Biochemist: Which surface does this nanobody cover on its target, a DUF503 domain-containing protein from Bacillota?

Target: MFVGVCTLELYIFHAYSLKDKRQVIKSIIDRLKSRYNISVAEVGQNDVWNKSEIGISCVSNSKSQINEVFNKIVDFIDNDERVEITNMEMEIW

Starting binder: QLQLVESGGGLVQAGGSMRLSCAASRNMKNLVRGWHRQAPGKQRELVAKISSDGTDYADSVKGRFTISRDNTKNTVYLQMNSLKVEDTAVYYCAASWMFLSVEYWGQGTQVTVSS

Predicted starting complex, target first:
């Protein structure tokens, strides 16, 4: 059994309040949950209106499947014009 | 989102030297930066990469090419020495998040090595 853990730092364009940022982040989290079998939440920068830290975990019996899921997640977020990934860290336990 | 812009390509005589530059539009942490090349009729191949863990080179360029990074300019360089005609290719700047597939590509710059 392997567990993938990923932390993403996001910059949010055109957020003019914490409410604006949280709407964008909730939208991304909900869309990720609907597409992938993962656990995901905002885990940092919660009170900053133009930044967010997202934590993601994925369990599998294959390290390559975990890498494939995280590749798809990164691609999904890269195609969202409301945000930009500014940092990523990943581990497989 | 992230944009990569190559510069420094052109024509050079065999045995000569050339430096390629790749400027990134934003400062991003934990990116693996690199150079790939594609010669006419061949598949694109990795030339060199640089990350927080160090550098890596294709066997065909070891000892002749050096990759380096200037984080204050968000720029990665490829110093190419002792150039050979077989080094003629389009050179592409690339970036990826660590452990993931290459996600960002430049437009490419032509390097032509004449005998």
């Amino acid at each position: 059994m392997f567990v993938g853990v990923c932390t993403l730092e996001l910059y949010i364009f055109h957020a003019y309040s914490l409410k604006d940022k949280r709407q964008v982040i909730k939208s991304i989290i909900d869309r990720l949950k609907s597409r992938y079998n993962i656990s995901v939440a905002e885990v940092g920068q919660n009170d900053v209106w133009n930044k967010s830290e997202i934590g993601i975990s994925c369990v599998s019996n294959s390290k390559s499947q975990i890498n494939e899921v995280f590749n798809k997640i990164v691609d999904f977020i890269d195609n969202d014009e409301r945000v930009e990934i500014t940092n990523m860290e990943m581990e497989i336990w | 989102q992230l944009q990569l812009v190559e510069s420094g390509g052109g024509l050079v005589q065999a045995g000569g030297s050339m430096r390629l530059s790749c400027a990134a539009s934003r400062n991003m942490k934990n990116l693996v930066r690199g150079w790939h090349r594609q010669a006419p009729g061949k598949q694109r191949e990795l030339v060199a990469k640089i990350s927080s863990d160090g550098t890596d080179y294709a066997d065909s360029v070891k000892g002749r090419f050096t990759i380096s990074r200037d984080n204050t300019k968000n720029t990665v360089y490829l110093q190419m020495n002792s150039l050979k005609v077989e080094d003629t290719a389009v050179y592409y700047c690339a970036a990826s998040w660590m452990f993931l597939s290459v996600e960002y590509w430049g437009q490419g710059t032509q390097v032509t090595v004449s005998s």

Structural biologist: It covers a helix and the neighboring strand, roughly Asn67 to Met90, numbering each chain sequentially. Every structure and outcome here is computed, with nothing measured in a lab. Edited residues are always the binder's, and the partners they touch are the target's.

Biochemist: Lys29 pairs backbones with Thr86 and touches Asn87, while Trp97 lies against Ile85, Asn87 and Met88. Would Lys29 to Arg with Trp97 to Phe hurt binding?

Structural biologist: Yes, it's predicted to hurt. The mutant has no reliable placement, so its contacts are unknown. The smaller ring may cover the strand less well, though either edit could be responsible.

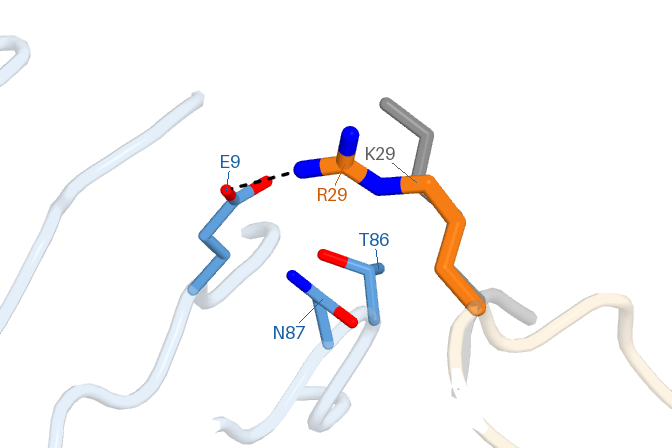
Lys29 to Arg near Glu9, Thr86 and Asn87, with the old side chain gray, the new one orange and target residues blue. These views use one predicted model apiece and draw its polar contacts as dashes; the text follows the consensus of the predictions, so the two can differ.

Biochemist: Ser101's backbone hydrogen-bonds to Asn71, and Tyr104 touches and hydrogen-bonds to Asp78. Do Ser101 to Asp and Tyr104 to Phe improve complementarity?

Structural biologist: No, predicted binding worsens, and the pose is uncertain. Phe lacks the hydroxyl for Asp78, and Asp brings negative charge toward an acidic helix; both could matter.

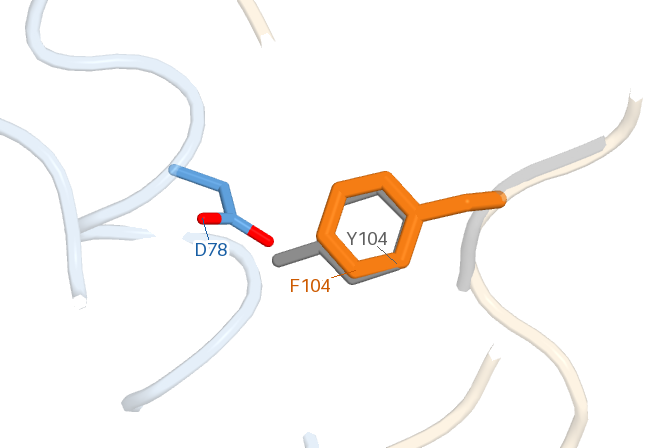
Tyr104 to Phe, overlaid on the parent's pose beside target Asp78.

Biochemist: Asn30 hydrogen-bonds to Asn87 and Met88's backbone, and Leu100 rests on Asn71, Val74 and Met88. Suppose Asn30, Leu100 and Ser101 all change to Asp. Is that an upgrade?

Structural biologist: No, a predicted downgrade, without a dependable structure. Burying a carboxylate where leucine meets nonpolar side chains is probably costly.

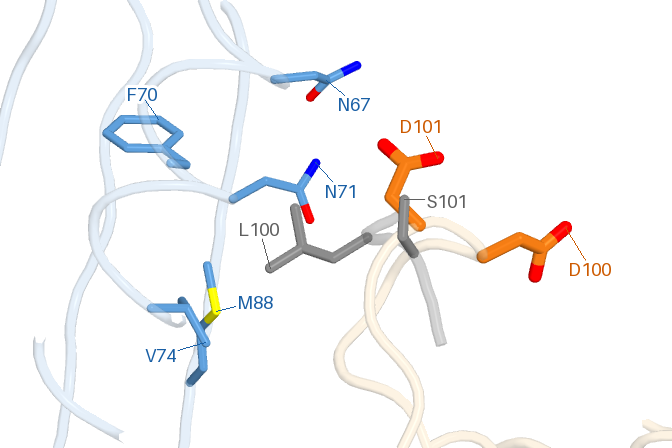
Leu100 to Asp and Ser101 to Asp on the parent's pose, with target Asn67, Phe70, Asn71, Val74 and Met88.

Biochemist: Arg26 forms a salt bridge with Glu84, and Phe99 leans on Met90. Is binding lower or higher after Arg26 to Gln, Phe99 to Gly and Leu100 to Gly?

Structural biologist: Lower, by prediction. The contacts are unresolved, but I suspect the loss of leucine's packing, and adjacent glycines may loosen the loop.

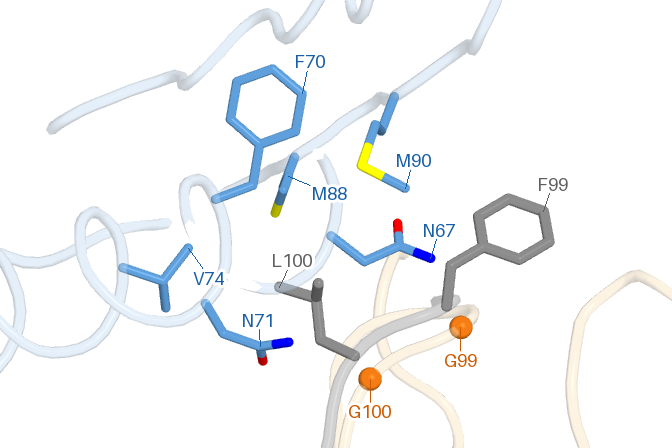
Leu100 to Gly and Phe99 to Gly on the parent's pose, near target Val74, Met88 and Met90.

Biochemist: Glu103 sits near the like-charged Asp75, while Ser101 and Tyr104 bond to the helix. Do Ser101 to Asn, Glu103 to Phe and Tyr104 to His raise, lower or preserve binding?

Structural biologist: They lower it in the model, leaving no clear pose. Any relief of repulsion may be outweighed by the shorter histidine failing to reach Asp78.

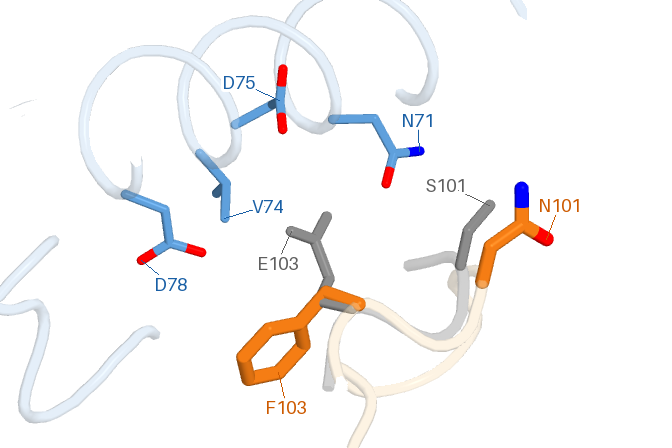
Glu103 to Phe and Ser101 to Asn on the parent's pose, with target Asn71, Val74, Asp75 and Asp78.

Biochemist: Would Arg26 to Met and Phe99 to Tyr, changing the partners of Glu84 and Met90, hurt how the binder sticks?

Structural biologist: Yes, they're expected to hurt. One removes a charge and the other adds a hydroxyl, but no trustworthy contacts explain the result. The starting design remains the parent.

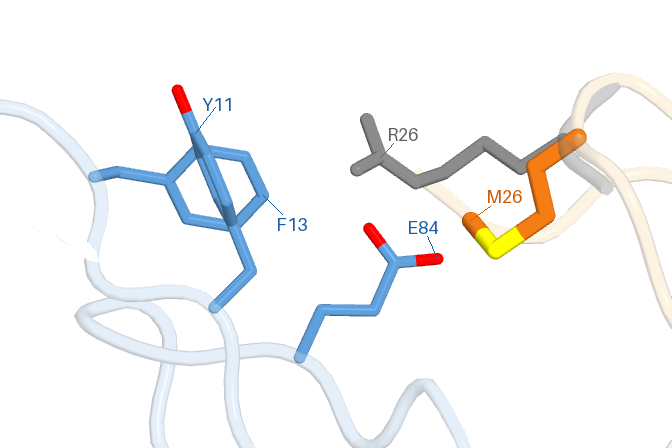
Arg26 to Met on the parent's pose, beside target Tyr11, Phe13 and Glu84.

Biochemist: Ser96 has no steady partner, Phe99 touches Met90, and Ser101 bonds to Asn71. Do Ser96 to Arg, Phe99 to Gly and Ser101 to Thr improve the fit?

Structural biologist: Yes, predicted binding improves, and this mutant becomes the parent. Thr101 keeps the backbone bond and adds a side-chain hydrogen bond to Asn71. Gly99 only grazes Asn67 and Met90, and Arg96 finds no lasting partner.

Elsewhere, binder Arg26, Met28 and Val102 gain packing against Tyr11, Thr86 and Asn71 respectively, while binder Gln1 loses its bonds to the Asp80 and Val83 backbones. Branched threonine and flexible glycine may seat CDR3 better, though no edit is isolated.

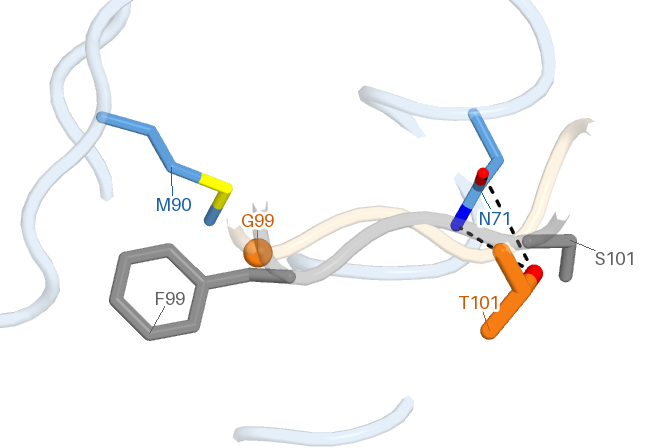
Phe99 to Gly and Ser101 to Thr, with target Asn71 and Met90.

Biochemist: Leu100 now nestles among Phe70, Asn71, Val74, Met88 and Met90. Met98 brushes both methionines, and Val102 touches Asn71, bonding through its backbone. Would Met98 to Val, Leu100 to Trp and Val102 to Ser be an upgrade?

Structural biologist: No, a large predicted downgrade. No convincing complex emerges, possibly because tryptophan is too bulky for leucine's niche.

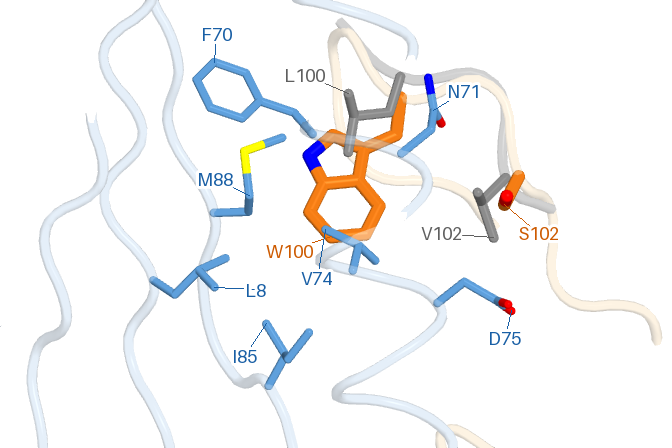
Leu100 to Trp and Val102 to Ser on the parent's pose, near target Phe70, Asn71, Val74 and Met88.

Biochemist: Arg26 contacts Tyr11, Phe13 and Glu84, Gly99 skims the surface, and Tyr104 holds Asp78. Is binding lower or higher after Arg26 to Ala, Gly99 to Arg and Tyr104 to Phe?

Structural biologist: Lower, as modelled, with the placement in doubt. Alanine offers little packing and the tyrosine hydroxyl is missing again, so there are several plausible causes.

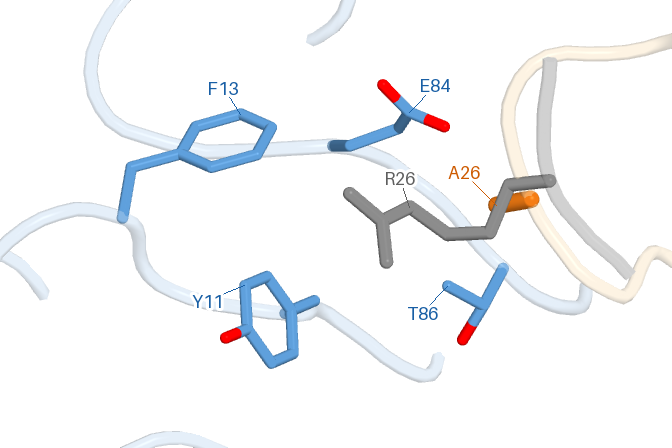
Arg26 to Ala, with target Tyr11, Phe13, Glu84 and Thr86.

Biochemist: Take Arg26 to Lys, Asn30 to Asp and Tyr104 to Phe, at the contacts with Glu84, Asn87 and Asp78. Do they raise, lower or preserve binding?

Structural biologist: They lower predicted binding sharply, and the contacts can't be read. Although conservative, Asp and Phe both remove hydrogen-bond donors, which this surface may need.

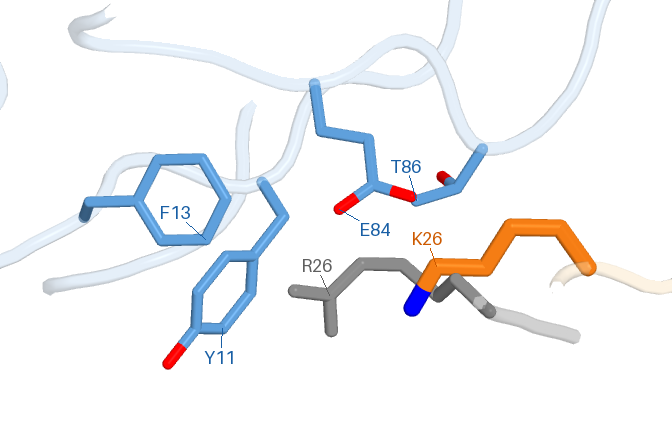
Arg26 to Lys, with target Tyr11, Phe13, Glu84 and Thr86.

Biochemist: Leu100 sits between helix and strand, and Tyr104 against Asp78. Would Leu100 to Ser with Tyr104 to Ala hurt?

Structural biologist: Yes, it's predicted to hurt badly. The binder finds no settled position, probably because two substantial contacts shrink at once.

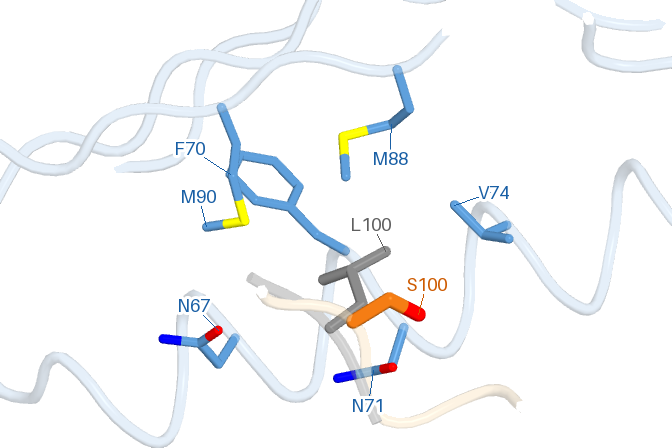
Leu100 to Ser on the parent's pose, near target Phe70, Val74, Met88 and Met90.

Biochemist: Lys29 and Asn30 engage Thr86 and Asn87, and Met98 lightly touches Met88 and Met90. Do Lys29 to Tyr, Asn30 to His and Met98 to Val improve complementarity?

Structural biologist: No, computed binding worsens greatly. Lacking a firm pose, I can only suggest that histidine cannot reproduce asparagine's bonding geometry along the strand.

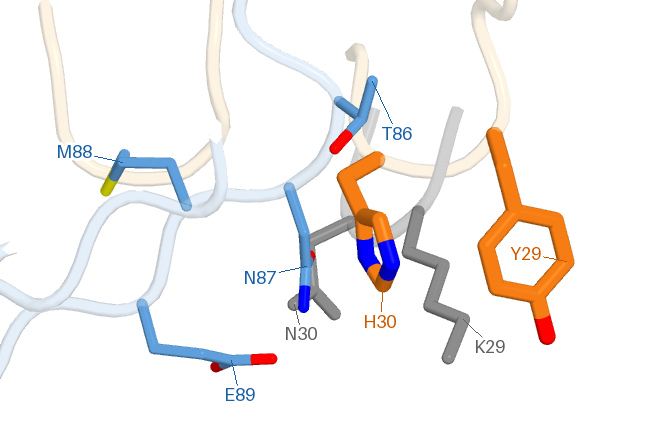
Asn30 to His and Lys29 to Tyr, along target Thr86, Asn87, Met88 and Glu89.

Biochemist: Asn30 bonds to Asn87, Gly99 grazes Asn67 and Met90, and Thr101 bonds to Asn71. Suppose the edits are Asn30 to Leu, Gly99 to Tyr and Thr101 to His. An upgrade?

Structural biologist: No, a steep downgrade in the prediction, with no credible arrangement. Bulkier residues may crowd the interface while disrupting hydrogen bonds to both strand and helix.

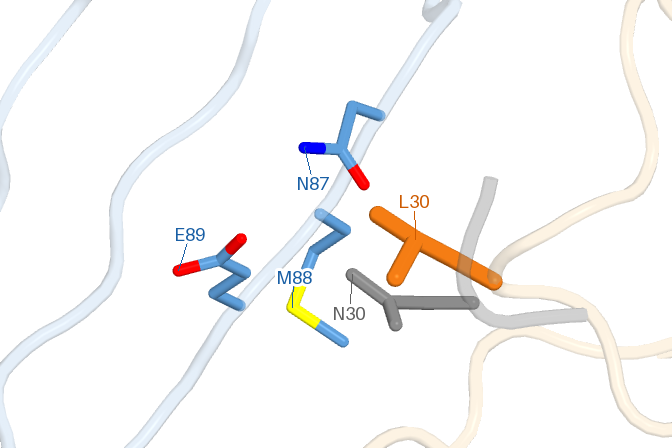
Asn30 to Leu on the parent's pose, beside target Asn87, Met88 and Glu89.

Biochemist: Is binding lower or higher after Asn30 to Pro, Leu100 to Val and Tyr104 to Trp, which alter the partners of Asn87, the nonpolar patch and Asp78?

Structural biologist: Much lower, the model suggests, and the geometry is unreliable. Proline donates no hydrogen bond, valine has less reach and tryptophan lacks the hydroxyl; any could contribute.

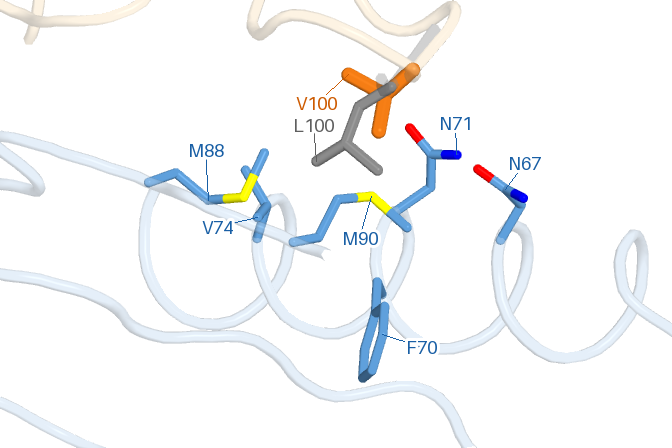
Leu100 to Val on the parent's pose, near target Phe70, Val74, Met88 and Met90.

Biochemist: Arg26 pairs with Glu84 and touches Tyr11 and Phe13, Met28 lies on Glu84 and Thr86, and Val102 meets Asn71. Do Arg26 to Ile, Met28 to Gln and Val102 to Arg raise, lower or preserve binding?

Structural biologist: They raise predicted binding greatly, and all three carry forward. Arg102 keeps the backbone bond to Asn71, rests against Asp75, and forms salt bridges with Asp75 and Asp78. Ile26 touches Glu84 and Thr86, while Gln28 has no steady contact.

Binder Lys29 loses its hold on Thr86 and Asn87, and Trp97 loses a contact with Thr86. Matching the helix's negative charge plausibly outweighs these losses and the Glu84 salt bridge, though the edits aren't separated.

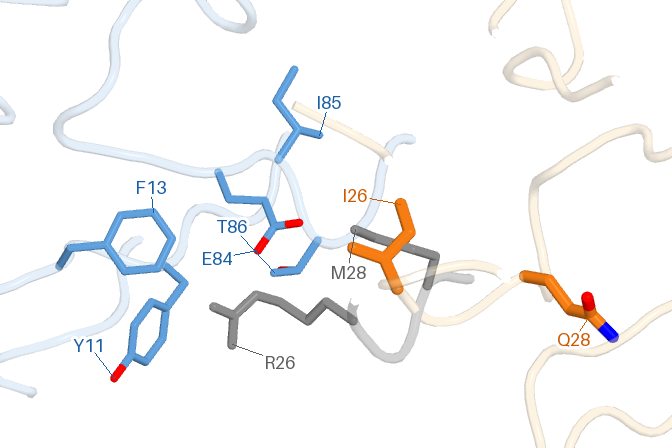
Arg26 to Ile and Met28 to Gln, with target Tyr11, Phe13, Glu84, Ile85 and Thr86.

Biochemist: In this parent, Arg33 has no consistent target contact, and Met98 just brushes Met88 and Met90. Would Arg33 to Met with Met98 to Gln hurt?

Structural biologist: No, it's actually predicted to help, giving a new parent. Met33 still lacks a partner and Gln98 brushes the same methionines, so the contacts don't explain the gain.

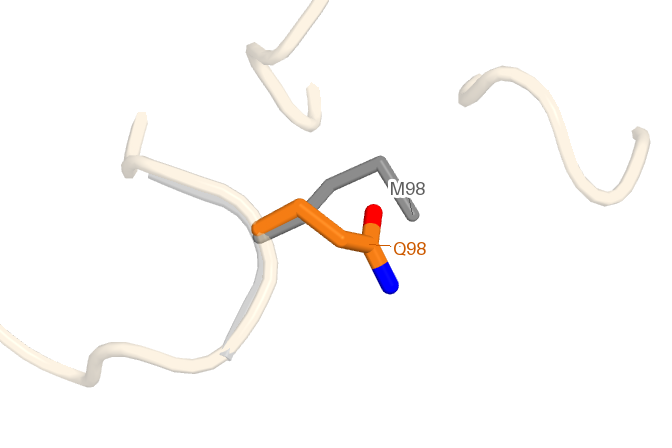
Met98 to Gln, with no target residue close enough to draw.

Biochemist: Trp97 covers Ile85, Asn87 and Met88, Gln98 skims the methionines, and Leu100 occupies its niche. Do Trp97 to Phe, Gln98 to Leu and Leu100 to Thr improve the fit?

Structural biologist: No, modelled binding is far worse. Phe97 keeps the same partners and Leu98 grazes Met90, but Thr100 retains only Met88. Binder Arg102 picks up Val74 while losing its backbone bond to Asn71 and its packing against both aspartates. The smaller, more polar threonine probably underfills the niche and unsettles the loop.

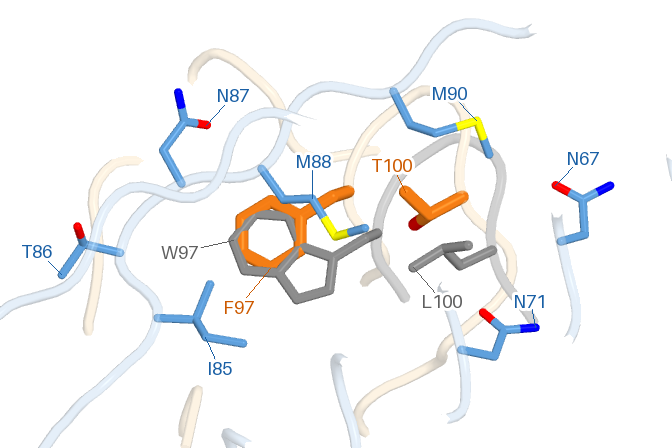
Trp97 to Phe and Leu100 to Thr, near target Asn71, Ile85, Asn87, Met88 and Met90.

Biochemist: Asn30 now hydrogen-bonds to Asn87, Glu89 and Met88's backbone, while Arg102 lies against and bridges Asp75 and Asp78. Would Asn30 to Leu with Arg102 to Lys be an upgrade?

Structural biologist: No, a major predicted downgrade. Leu30 touches Asn87 but makes none of those hydrogen bonds. Lys102 keeps both salt bridges and its backbone bond, losing only the packing on Asp78. That makes position 30 the likelier cause, without clearing lysine.

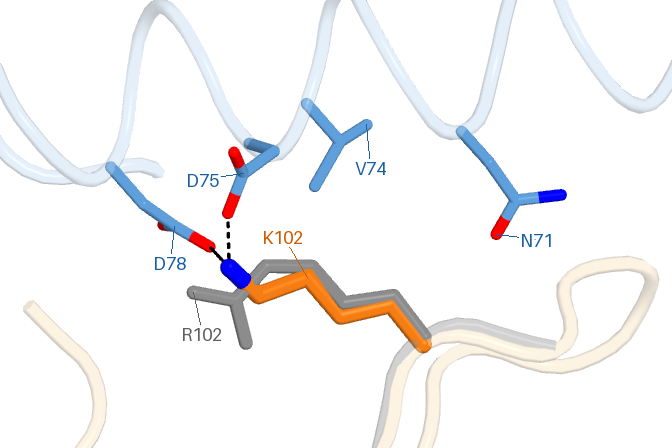
Arg102 to Lys, with target Asn71, Val74, Asp75 and Asp78.

Biochemist: Which design ranks highest overall?

Structural biologist: The current parent, predicted to bind far better than the start. It carries Arg26 to Ile, Met28 to Gln, Arg33 to Met, Ser96 to Arg, Met98 to Gln, Phe99 to Gly, Ser101 to Thr and Val102 to Arg.

Its sequence: QLQLVESGGGLVQAGGSMRLSCAASINQKNLVMGWHRQAPGKQRELVAKISSDGTDYADSVKGRFTISRDNTKNTVYLQMNSLKVEDTAVYYCAARWQGLTREYWGQGTQVTVSS

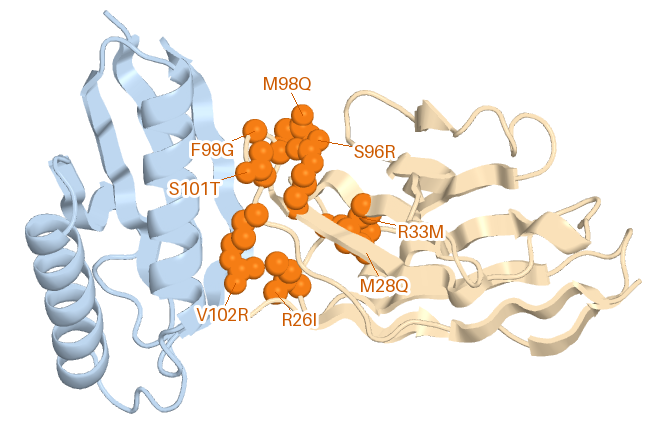
The whole final complex, with the target pale blue, the binder pale orange and side chains that differ from the start as orange spheres.

Biochemist: What does this target want from a binder?

Structural biologist: The predictions favor a nonpolar center bordered by well-matched polar groups. Binder Leu100 fits among Phe70, Val74, Met88 and Met90, with aromatic Trp97 covering the strand. Along the helix, they favor a small hydroxyl-bearing Thr101 for Asn71, a long, positive Arg102 for Asp75 and Asp78, and Tyr104's hydroxyl for Asp78. On the strand, they favor Asn30's amide, which both donates and accepts hydrogen bonds. The binder can do without a charge at 26 or a ring at 99.

They argue against resizing Leu100 or making it polar, replacing Asn30 or Tyr104, and adding negative charge near the acidic helix. Because every mutant combines edits, each of these single-position preferences is an inference.